Interviewer: The surface to cover belongs to biphenyl-2,3-diol 1,2-dioxygenase, an enzyme from Actinomycetota. What does it look like, and what sits on it?

Target sequence: MGIRRLNHAVLYVRDVDRSVAFYRDLLGFRVVTEFPGQAAFLRAADSDNDHDLGLFRVGADAVGPVAGQVGLYHLAWSVRTLPELAEFARVLTAAGSLVGASDHGVSKSLYAKDPDGVEFEVSWFVPRERVTADMAAAGAPRALDIDAEISRWGADVVGAL

Starting binder sequence: MNEEIRRLMERLREAAAEMLEAARGDPAARKRITRFFSFVFFFLTQLDRRGPDFDIDELKDAIAASFKANLGDLSGLNPEDFAAFLRELR

Folding the sequences together gives this model.
Amino acid sequence: MGIRRLNHAVLYVRDVDRSVAFYRDLLGFRVVTEFPGQAAFLRAADSDNDHDLGLFRVGADAVGPVAGQVGLYHLAWSVRTLPELAEFARVLTAAGSLVGASDHGVSKSLYAKDPDGVEFEVSWFVPRERVTADMAAAGAPRALDIDAEISRWGADVVGAL
Amino acid sequence: MNEEIRRLMERLREAAAEMLEAARGDPAARKRITRFFSFVFFFLTQLDRRGPDFDIDELKDAIAASFKANLGDLSGLNPEDFAAFLRELR
Repeated sequence: MGIRRLNHAVLYVRDVDRSVAFYRDLLGFRVVTEFPGQAAFLRAADSDNDHDLGLFRVGADAVGPVAGQVGLYHLAWSVRTLPELAEFARVLTAAGSLVGASDHGVSKSLYAKDPDGVEFEVSWFVPRERVTADMAAAGAPRALDIDAEISRWGADVVGAL
Repeated sequence: MNEEIRRLMERLREAAAEMLEAARGDPAARKRITRFFSFVFFFLTQLDRRGPDFDIDELKDAIAASFKANLGDLSGLNPEDFAAFLRELR
């Protein structure tokens, strides 16, 4: 017996409609069911799950994430291709949401915050059959150069989940 | 369980049962009705479990708006009647 996988996450958000717009319009989630002003259930674009993300209203005055507090650090979402990762970098930068980017060897990651300050990661994972020992043993993250990674891997290579 | 949520869920179960009975013979409609109410019950259960403070009338309004958006095109279902049904709950 055992856990099969992460099924979904539920976030408390200050303003459901604002958060729906963020995840739908910037990250490409689809709205499965919405209770206006109260809650929404979203599915990632390439997901076969009933919903991957829930957004529940907690109110405008709710305290956001606090550094150093025990809790959720970030959620991570996969993308299919490196050009898609580059587009997310552009979109998240333009929205003022991008807070970091790193090359972890086996993954190429963007770090961003949603409207309530909840951190999330958007990553392209090297296909499993192409992972080398050097990538798996990588130490500290390096600066991410997505154009260089596109040249290295190819624009149409679908990353691992 | 919060008393207001419990009463709302009981009313919603009644509505769901009536709608599913009326849609007997229409598998596509029954699937849509079942899916809608599954999300409603999941939301209310989580809210009751550890949710923030809520206004019961705002919850009823949000559920009615969601019903109209998700099921309002189904023959024999009236979003205004559903909204009125929910507002009769005290």

Designer: It is a patch of neighbouring strands rich in aromatic side chains, with loops at its edges. The target's Phe35, Phe41 and Phe56 supply much of the greasy surface. Thr33, Gln38, Asp50 and His51 add polar groups, and Tyr12, Pro36, Arg57 and Val58 fill in around them. The binder is a 90-residue minibinder that covers the patch with its second and third helices. On helix 2, Phe39 and Phe43 make the broadest contacts, while Arg35 forms a salt bridge with the target's Asp50. On helix 3, Leu59, Ala62, Ile63, Ala65 and Ser66 lie along the target's 34–38 stretch. All of this, structures and rankings alike, is computed by a structure prediction model and remains untested at the bench.

Interviewer: Take Arg35→Lys/Phe42→Trp/Arg50→Ile first. Two sit on helix 2 and one in the loop after it. How does that variant fare?

Designer: It ranks level with the starting design, which stays the parent. Lys35 keeps the salt bridge to the target's Asp50, and Trp42 still rests on the target's Phe41, as Phe42 does. Arg50's backbone hydrogen bond to the target's Tyr12 gives way to side-chain contact from Ile50. The likely reason for the tie is that charge at 35 and aromaticity at 42 are both preserved.

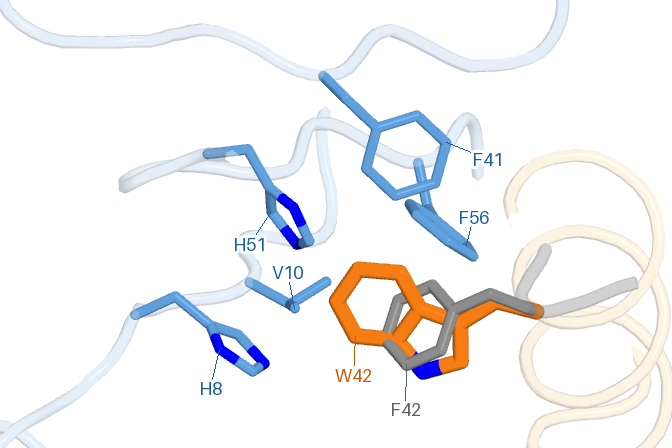
Binder substitution Phe42→Trp beside the target's His8, Val10, Phe41, His51 and Phe56, with the old side chain in gray, the new one in orange and the target in blue. Only one of the repeated predictions is pictured each time, with dashes for its possible hydrogen bonds; the text goes by what most predictions agree on, which may be fewer bonds.

Interviewer: Next, Arg35→Leu/Val40→Ile on helix 2, with Leu59→Lys on helix 3?

Designer: This variant ranks far lower, so the parent is unchanged. In the parent, Arg35 pairs with the target's Asp50, Val40 touches its Phe35 and Leu59 covers its Gln38. With the substitutions, the model finds no placement it trusts, so there are no new contacts to read. Lys59 may contribute by putting a charge where a nonpolar side chain was, but nothing here separates the three.

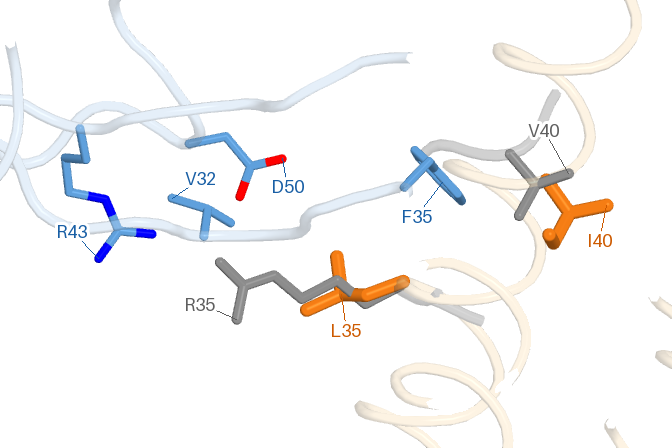
Binder substitutions Arg35→Leu and Val40→Ile, laid onto the parent's pose near the target's Val32, Phe35, Arg43 and Asp50.

Interviewer: Now neighbours on helix 2: Phe42→Glu/Phe43→Trp?

Designer: That pair ranks higher than the parent and replaces it. Trp43 touches the same five target residues as Phe43 did: Phe35, Gln38, Ala39, Phe41 and Phe56. Glu42 stays against the target's Phe41 and gains a hydrogen bond to His51. Tryptophan's larger aromatic surface plausibly suits this greasy pocket, though the pair doesn't show which substitution matters more.

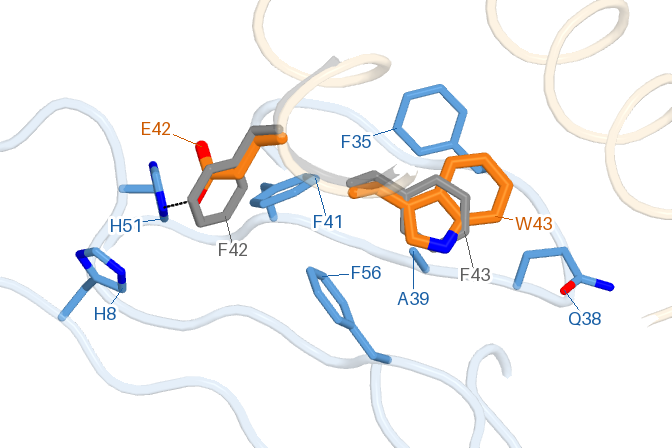
Binder substitutions Phe43→Trp and Phe42→Glu beside the target's His8, Phe35, Gln38, Ala39, Phe41, His51 and Phe56.

Interviewer: With Glu42 and Trp43 in the parent, what about Phe39→Gln/Val40→Ala, also on helix 2?

Designer: Again the variant ranks higher, and it becomes the parent. Phe39 lies across the target's Val32, Thr33, Phe35, Phe41 and His51. Gln39 gives up much of that greasy contact but hydrogen-bonds to Thr33 and His51 while still touching Phe41. Ala40 keeps its contact with the target's Phe35. Nearby, Arg35 swaps its salt bridge with Asp50 for looser contact with Asp50 and Val32, and Glu42 gains a hydrogen bond to the target's His8. A polar side chain at 39 probably suits those polar partners, but the share owed to Ala40 is unknown.

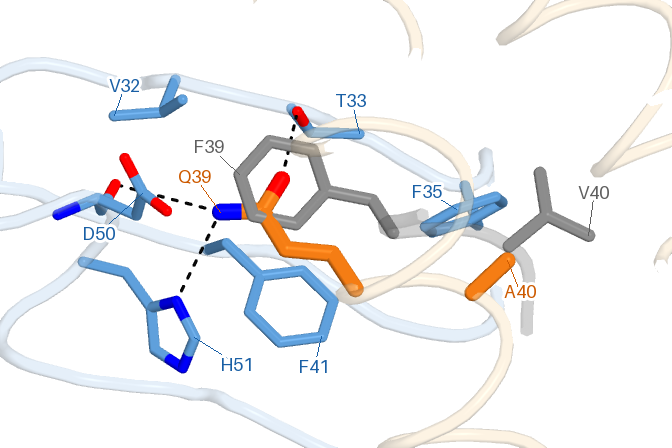
Binder substitutions Phe39→Gln and Val40→Ala beside the target's Val32, Thr33, Phe35, Phe41, Asp50 and His51.

Interviewer: Then Glu42→Val/Trp43→Tyr on helix 2, plus Asn70→Arg near the end of the helix 3 contact?

Designer: Far lower than the parent, which stands. Tyr43 hydrogen-bonds to the target's Gln38, through both side chain and backbone of that residue, yet loses touch with Phe35 and Phe41. Val42 drops the hydrogen bonds to His8 and His51. Arg70 gains hydrogen bonds to the backbone of the target's Val31 and Val32, where Asn70 has only slight contact. The smaller ring at 43 may cover too little of the aromatic patch, though three substitutions arrive together.

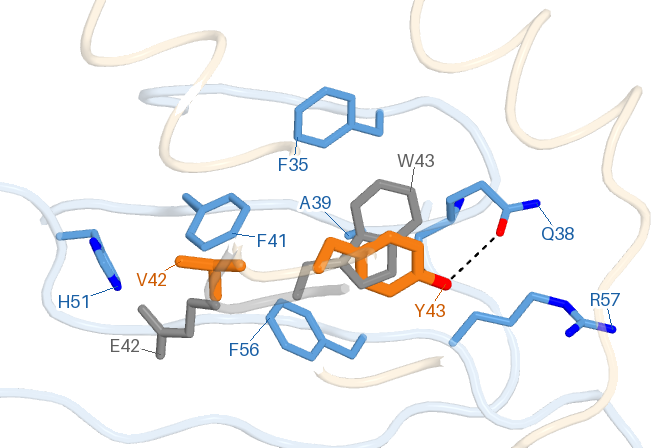
Binder substitutions Trp43→Tyr and Glu42→Val beside the target's Phe35, Gln38, Ala39, Phe41, His51, Phe56 and Arg57.

Interviewer: On helix 3, consider Leu59→Met/Ala62→Phe. Both face the target's 35–38 stretch.

Designer: The predicted ranking falls far below the parent's, so nothing carries forward. In the parent, Leu59 covers the target's Gln38, and the small Ala62 sits against Phe35 and Pro36. The model offers no trustworthy pose for the variant. Phenylalanine is much bulkier than alanine and may not fit at 62, but Met59 can't be cleared of blame.

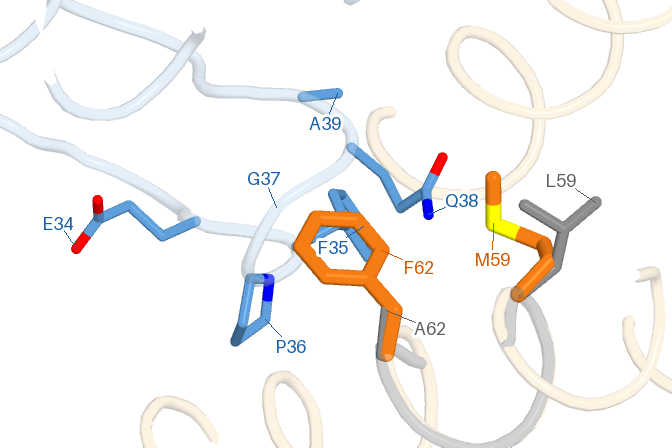
Binder substitutions Ala62→Phe and Leu59→Met, laid onto the parent's pose near the target's Glu34, Phe35, Pro36, Gly37, Gln38 and Ala39.

Interviewer: And aromatics on helix 2, with Arg35→Tyr/Ala40→Phe?

Designer: That ranks far lower too, and the parent holds. Tyr35 keeps contact with the target's Asp50 but loses Val32, and Phe40 still meets Phe35, just as Ala40 does. The contact list therefore looks only mildly poorer. Phe40's bulk is a reasonable suspect, since alanine leaves much more room there.

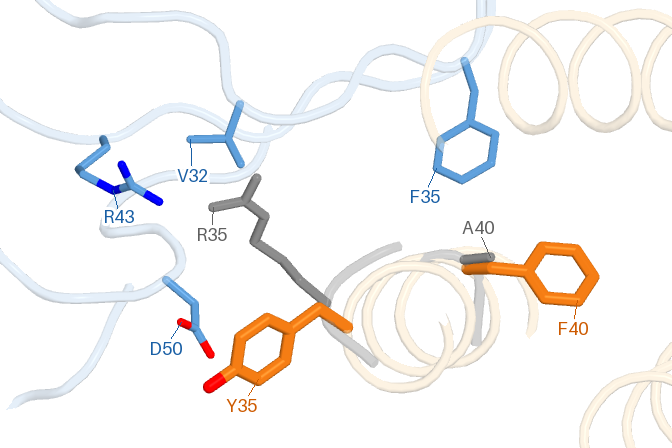
Binder substitutions Arg35→Tyr and Ala40→Phe beside the target's Val32, Phe35, Arg43 and Asp50.

Interviewer: What of Arg35→Lys/Phe36→Gln, side by side near the start of helix 2?

Designer: Another variant that ranks far lower; the parent remains. Lys35 restores a salt bridge to the target's Asp50. Gln36, however, has only faint contact with the target's Phe35, which Phe36 covers properly. Hydrogen bonds from Gln39 to His51, Glu42 to His8 and Gln46 to Tyr12 also vanish. Swapping an aromatic ring for a polar chain against Phe35 is the likelier cost.

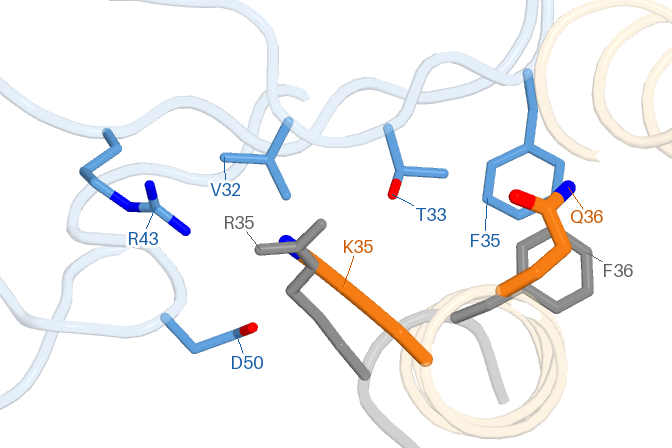
Binder substitutions Arg35→Lys and Phe36→Gln beside the target's Val32, Thr33, Phe35, Arg43 and Asp50.

Interviewer: Ala40→Ile/Asp53→Asn comes next, the second in the loop between helices 2 and 3.

Designer: It ranks lower, by a plain margin rather than a huge one, and is not kept. Ile40 touches the target's Phe35 as Ala40 does, and residue 53 is only marginally near the target's Arg57 either way. The contacts hardly register the change. Extra bulk at 40 may be the problem, though losing the negative charge at 53 could also count.

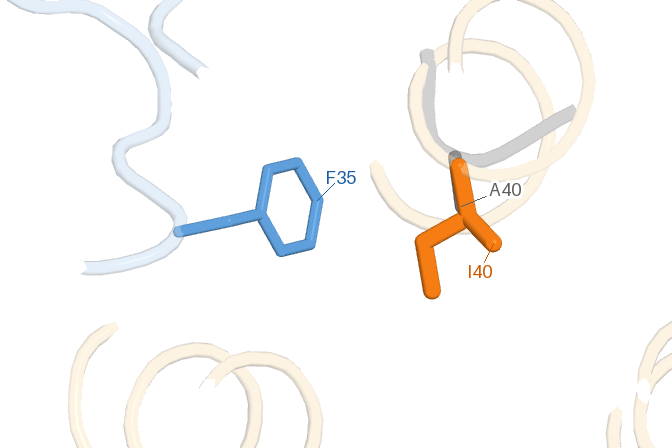
Binder substitution Ala40→Ile beside the target's Phe35.

Interviewer: How about Phe36→Tyr/Arg50→Gln?

Designer: No real difference: the variant ranks alongside the parent, which is retained. Tyr36 stays on the target's Phe35 and also reaches Thr33. Residue 50 has only slight contact with Tyr12 before and after. Ser66 loses its hydrogen bond to the backbone of the target's Glu34, without a visible penalty. Keeping an aromatic ring at 36 probably explains the tolerance.

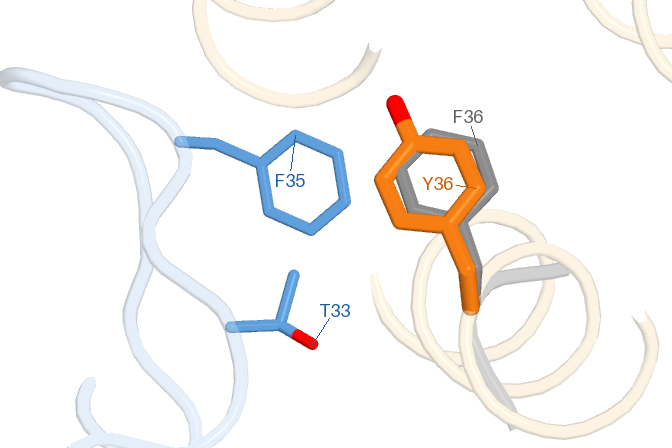
Binder substitution Phe36→Tyr beside the target's Thr33 and Phe35.

Interviewer: Now a triple: Arg35→Ile/Glu42→Val on helix 2, with Ser66→Ala on helix 3?

Designer: The triple ranks higher and becomes the parent. On paper it gives up a lot. Ile35 keeps only the target's Asp50, Val42 has no lasting contact, and Ala66 loses the hydrogen bond to Glu34's backbone while staying against Phe35. Gln46 also lets go of Tyr12. In return, Phe36 reaches Thr33 and Asn70 hydrogen-bonds to the backbone of Val32. Those contacts don't explain the gain, and no variant assigns it to one substitution.

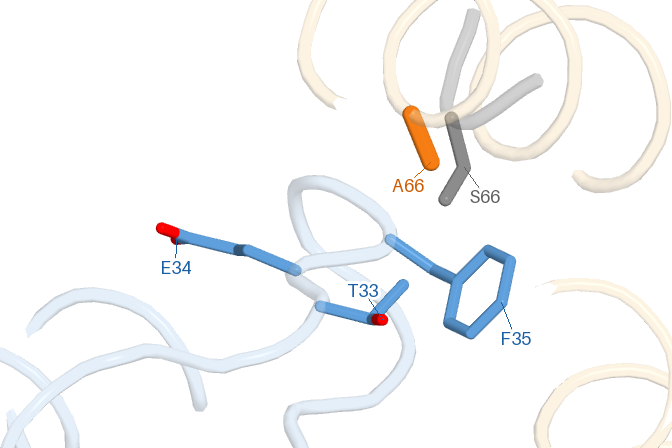
Binder substitution Ser66→Ala beside the target's Thr33, Glu34 and Phe35.

Interviewer: From that parent, Asp53→Pro/Ile63→Val, in the loop and on helix 3?

Designer: The ranking stays about where it is, so the parent does too. Val63 still covers the target's Phe35, and Pro53 remains only loosely near Arg57. Ala62 loses its contact with Pro36. Valine is nonpolar like isoleucine, which likely makes it an acceptable stand-in.

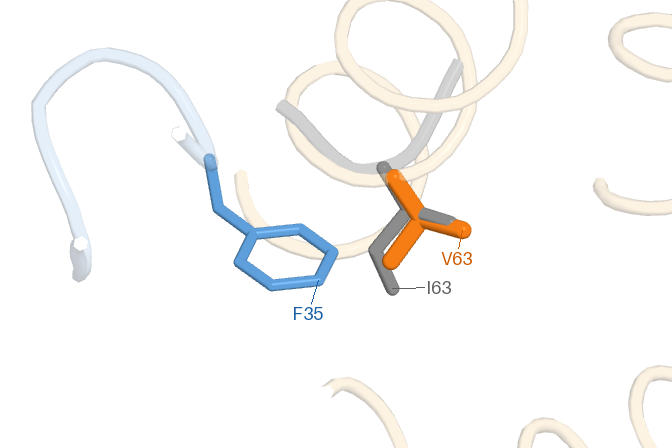
Binder substitution Ile63→Val beside the target's Phe35.

Interviewer: Ala16→Glu is on helix 1, away from the interface, and Asn70→Asp is on helix 3. Together?

Designer: Together they rank far lower, and the parent is kept. Asn70 hydrogen-bonds to the backbone of the target's Val32; Ala16 has no lasting target contact. The variant yields no reliable pose, so its contacts can't be compared. Asp70 may be unwelcome because it brings a negative charge close to the target's Glu34, but Glu16 could equally disturb the binder itself.

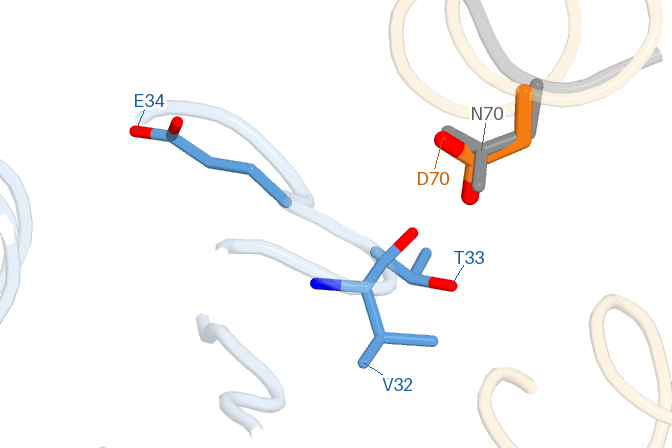
Binder substitution Asn70→Asp, laid onto the parent's pose near the target's Val32, Thr33 and Glu34.

Interviewer: Gln46→Ala on helix 2, again with Ile63→Val?

Designer: Level with the parent once more, so there is no change. Ala46 still touches the target's Phe56, and Val63 still meets Phe35, although Ala62 again loses Pro36. Apparently the longer polar chain at 46 isn't needed here.

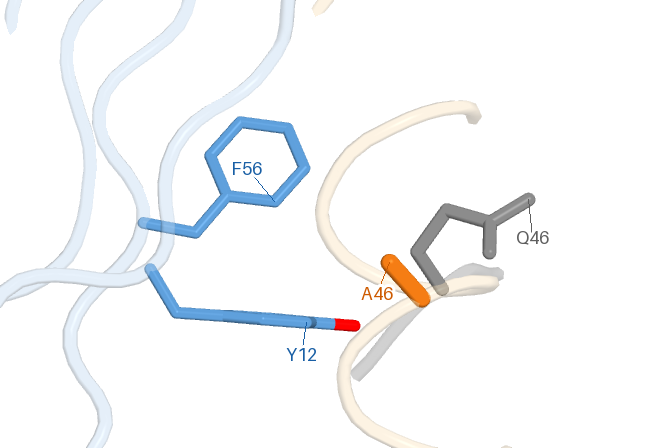
Binder substitution Gln46→Ala beside the target's Tyr12 and Phe56.

Interviewer: What happens with Gln39→Leu/Trp43→Phe, both at the heart of helix 2?

Designer: The variant ranks far lower and is dropped. Gln39 holds hydrogen bonds to the target's Thr33 and His51, and Trp43 covers five target residues. With both replaced, the model can't settle the complex. Leucine's side chain can't hydrogen-bond, which may matter, but the smaller ring at 43 is an equal candidate.

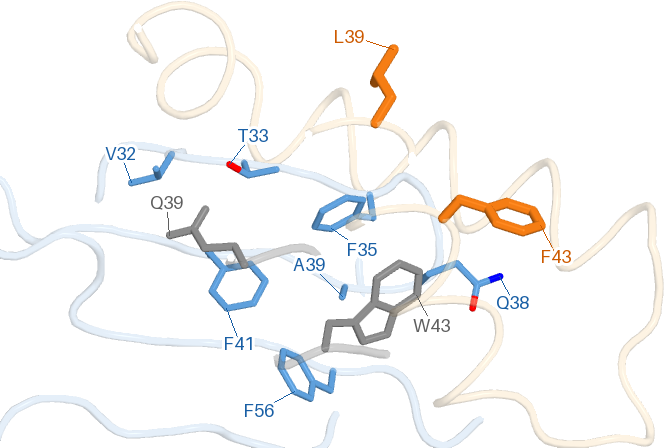
Binder substitutions Trp43→Phe and Gln39→Leu, laid onto the parent's pose near the target's Val32, Thr33, Phe35, Gln38, Ala39, Phe41 and Phe56.

Interviewer: And Gln39→Leu with Trp43 left alone, paired with Glu58→Leu at the start of helix 3?

Designer: Still far lower than the parent, which stays. This time there is a pose to read. Leu39 touches the target's Thr33, Phe41 and His51, but both hydrogen bonds are gone. Ile35 loses Asp50, Phe36 loses Thr33 and Ala62 loses Pro36. Glu58 is only marginally near Gln38 to begin with. The missing polarity at 39 is the more likely cause, without being proven.

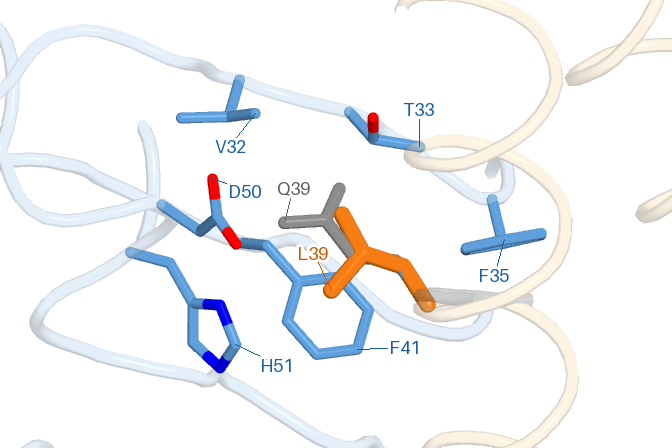
Binder substitution Gln39→Leu beside the target's Val32, Thr33, Phe35, Phe41, Asp50 and His51.

Interviewer: Gln46→Ala returns, now with Arg49→Tyr on helix 2 and Phe67→Val on helix 3?

Designer: This one ranks lower, clearly but not drastically, and the parent stands. Ala46 again keeps Phe56. Residues 49 and 67 have no lasting target contact before or after, while Asn70 loses its hydrogen bond to Val32's backbone. The contacts don't settle the cause. Since Ala46 is tolerated alongside Val63, the other two substitutions look more suspect, perhaps through the binder's own fold.

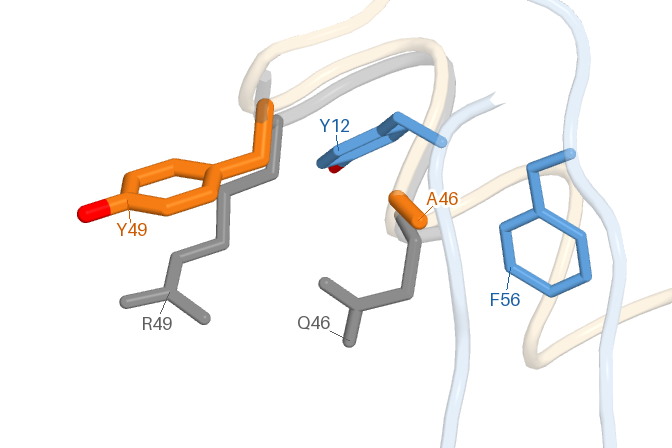
Binder substitutions Gln46→Ala and Arg49→Tyr beside the target's Tyr12 and Phe56.

Interviewer: Finally, Ala40→Ile/Asp53→Tyr/Ile63→Met?

Designer: It ranks far lower, leaving the parent in place. Ile40 and Met63 both still touch the target's Phe35, and Tyr53 even gains a backbone hydrogen bond to Arg57. Against that, Ala62 loses Pro36 and Asn70 loses Val32's backbone. Bulk at 40 is again a plausible culprit, but three substitutions share the result.

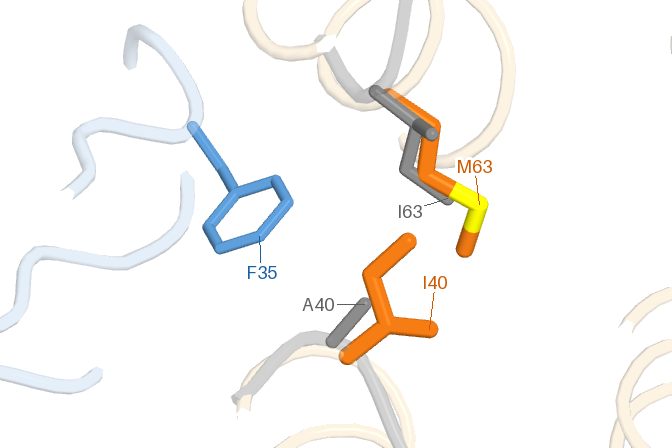
Binder substitutions Ala40→Ile and Ile63→Met beside the target's Phe35.

Interviewer: So which design ends up on top, and what does it carry?

Designer: The best is the Arg35→Ile/Glu42→Val/Ser66→Ala variant, which also carries Gln39, Ala40 and Trp43. It is predicted to rank far higher than the starting design, with a confidently modelled interface.

Best design sequence: MNEEIRRLMERLREAAAEMLEAARGDPAARKRITIFFSQAFVWLTQLDRRGPDFDIDELKDAIAAAFKANLGDLSGLNPEDFAAFLRELR

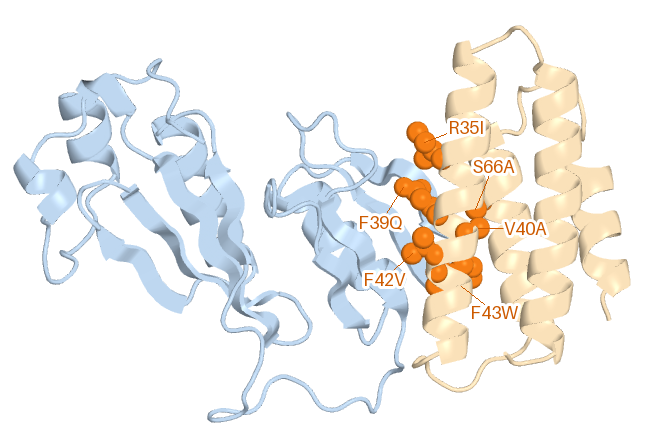
The whole complex, with the target in pale blue, the binder in pale orange and the side chains that differ from the start as orange spheres.

Interviewer: What, then, does this target want from a binder?

Designer: The predictions favor a mostly nonpolar helix pair with polarity in a few exact places. Position 43 appears to want tryptophan: it arrives in a variant that ranks higher, and variants with tyrosine or phenylalanine there rank far lower, always alongside other changes. Position 39 favors glutamine, which can hydrogen-bond to the target's Thr33 and His51; both variants with leucine fall far behind.

Against the target's Phe35, position 36 wants an aromatic ring, with tyrosine as good as phenylalanine, and glutamine is best avoided. Position 40 favors alanine, since every variant with isoleucine or phenylalanine there ranks lower. On helix 3, keep Leu59 and the small Ala62. Position 63 accepts isoleucine or valine, and alanine at 66 belongs to the best design. Asn70 is worth keeping, as the variants with arginine or aspartate rank far lower, though neither is tested alone.

Some positions are forgiving. Position 46 can be alanine, and 42 appears in well-ranked designs as glutamate or valine. Position 35 gives no simple rule: isoleucine is in the best design, yet variants with leucine or tyrosine do badly in other company. The broader caution is to avoid added bulk at 40 and probably 62, lost polarity at 39, and counting contacts as if they decide the ranking.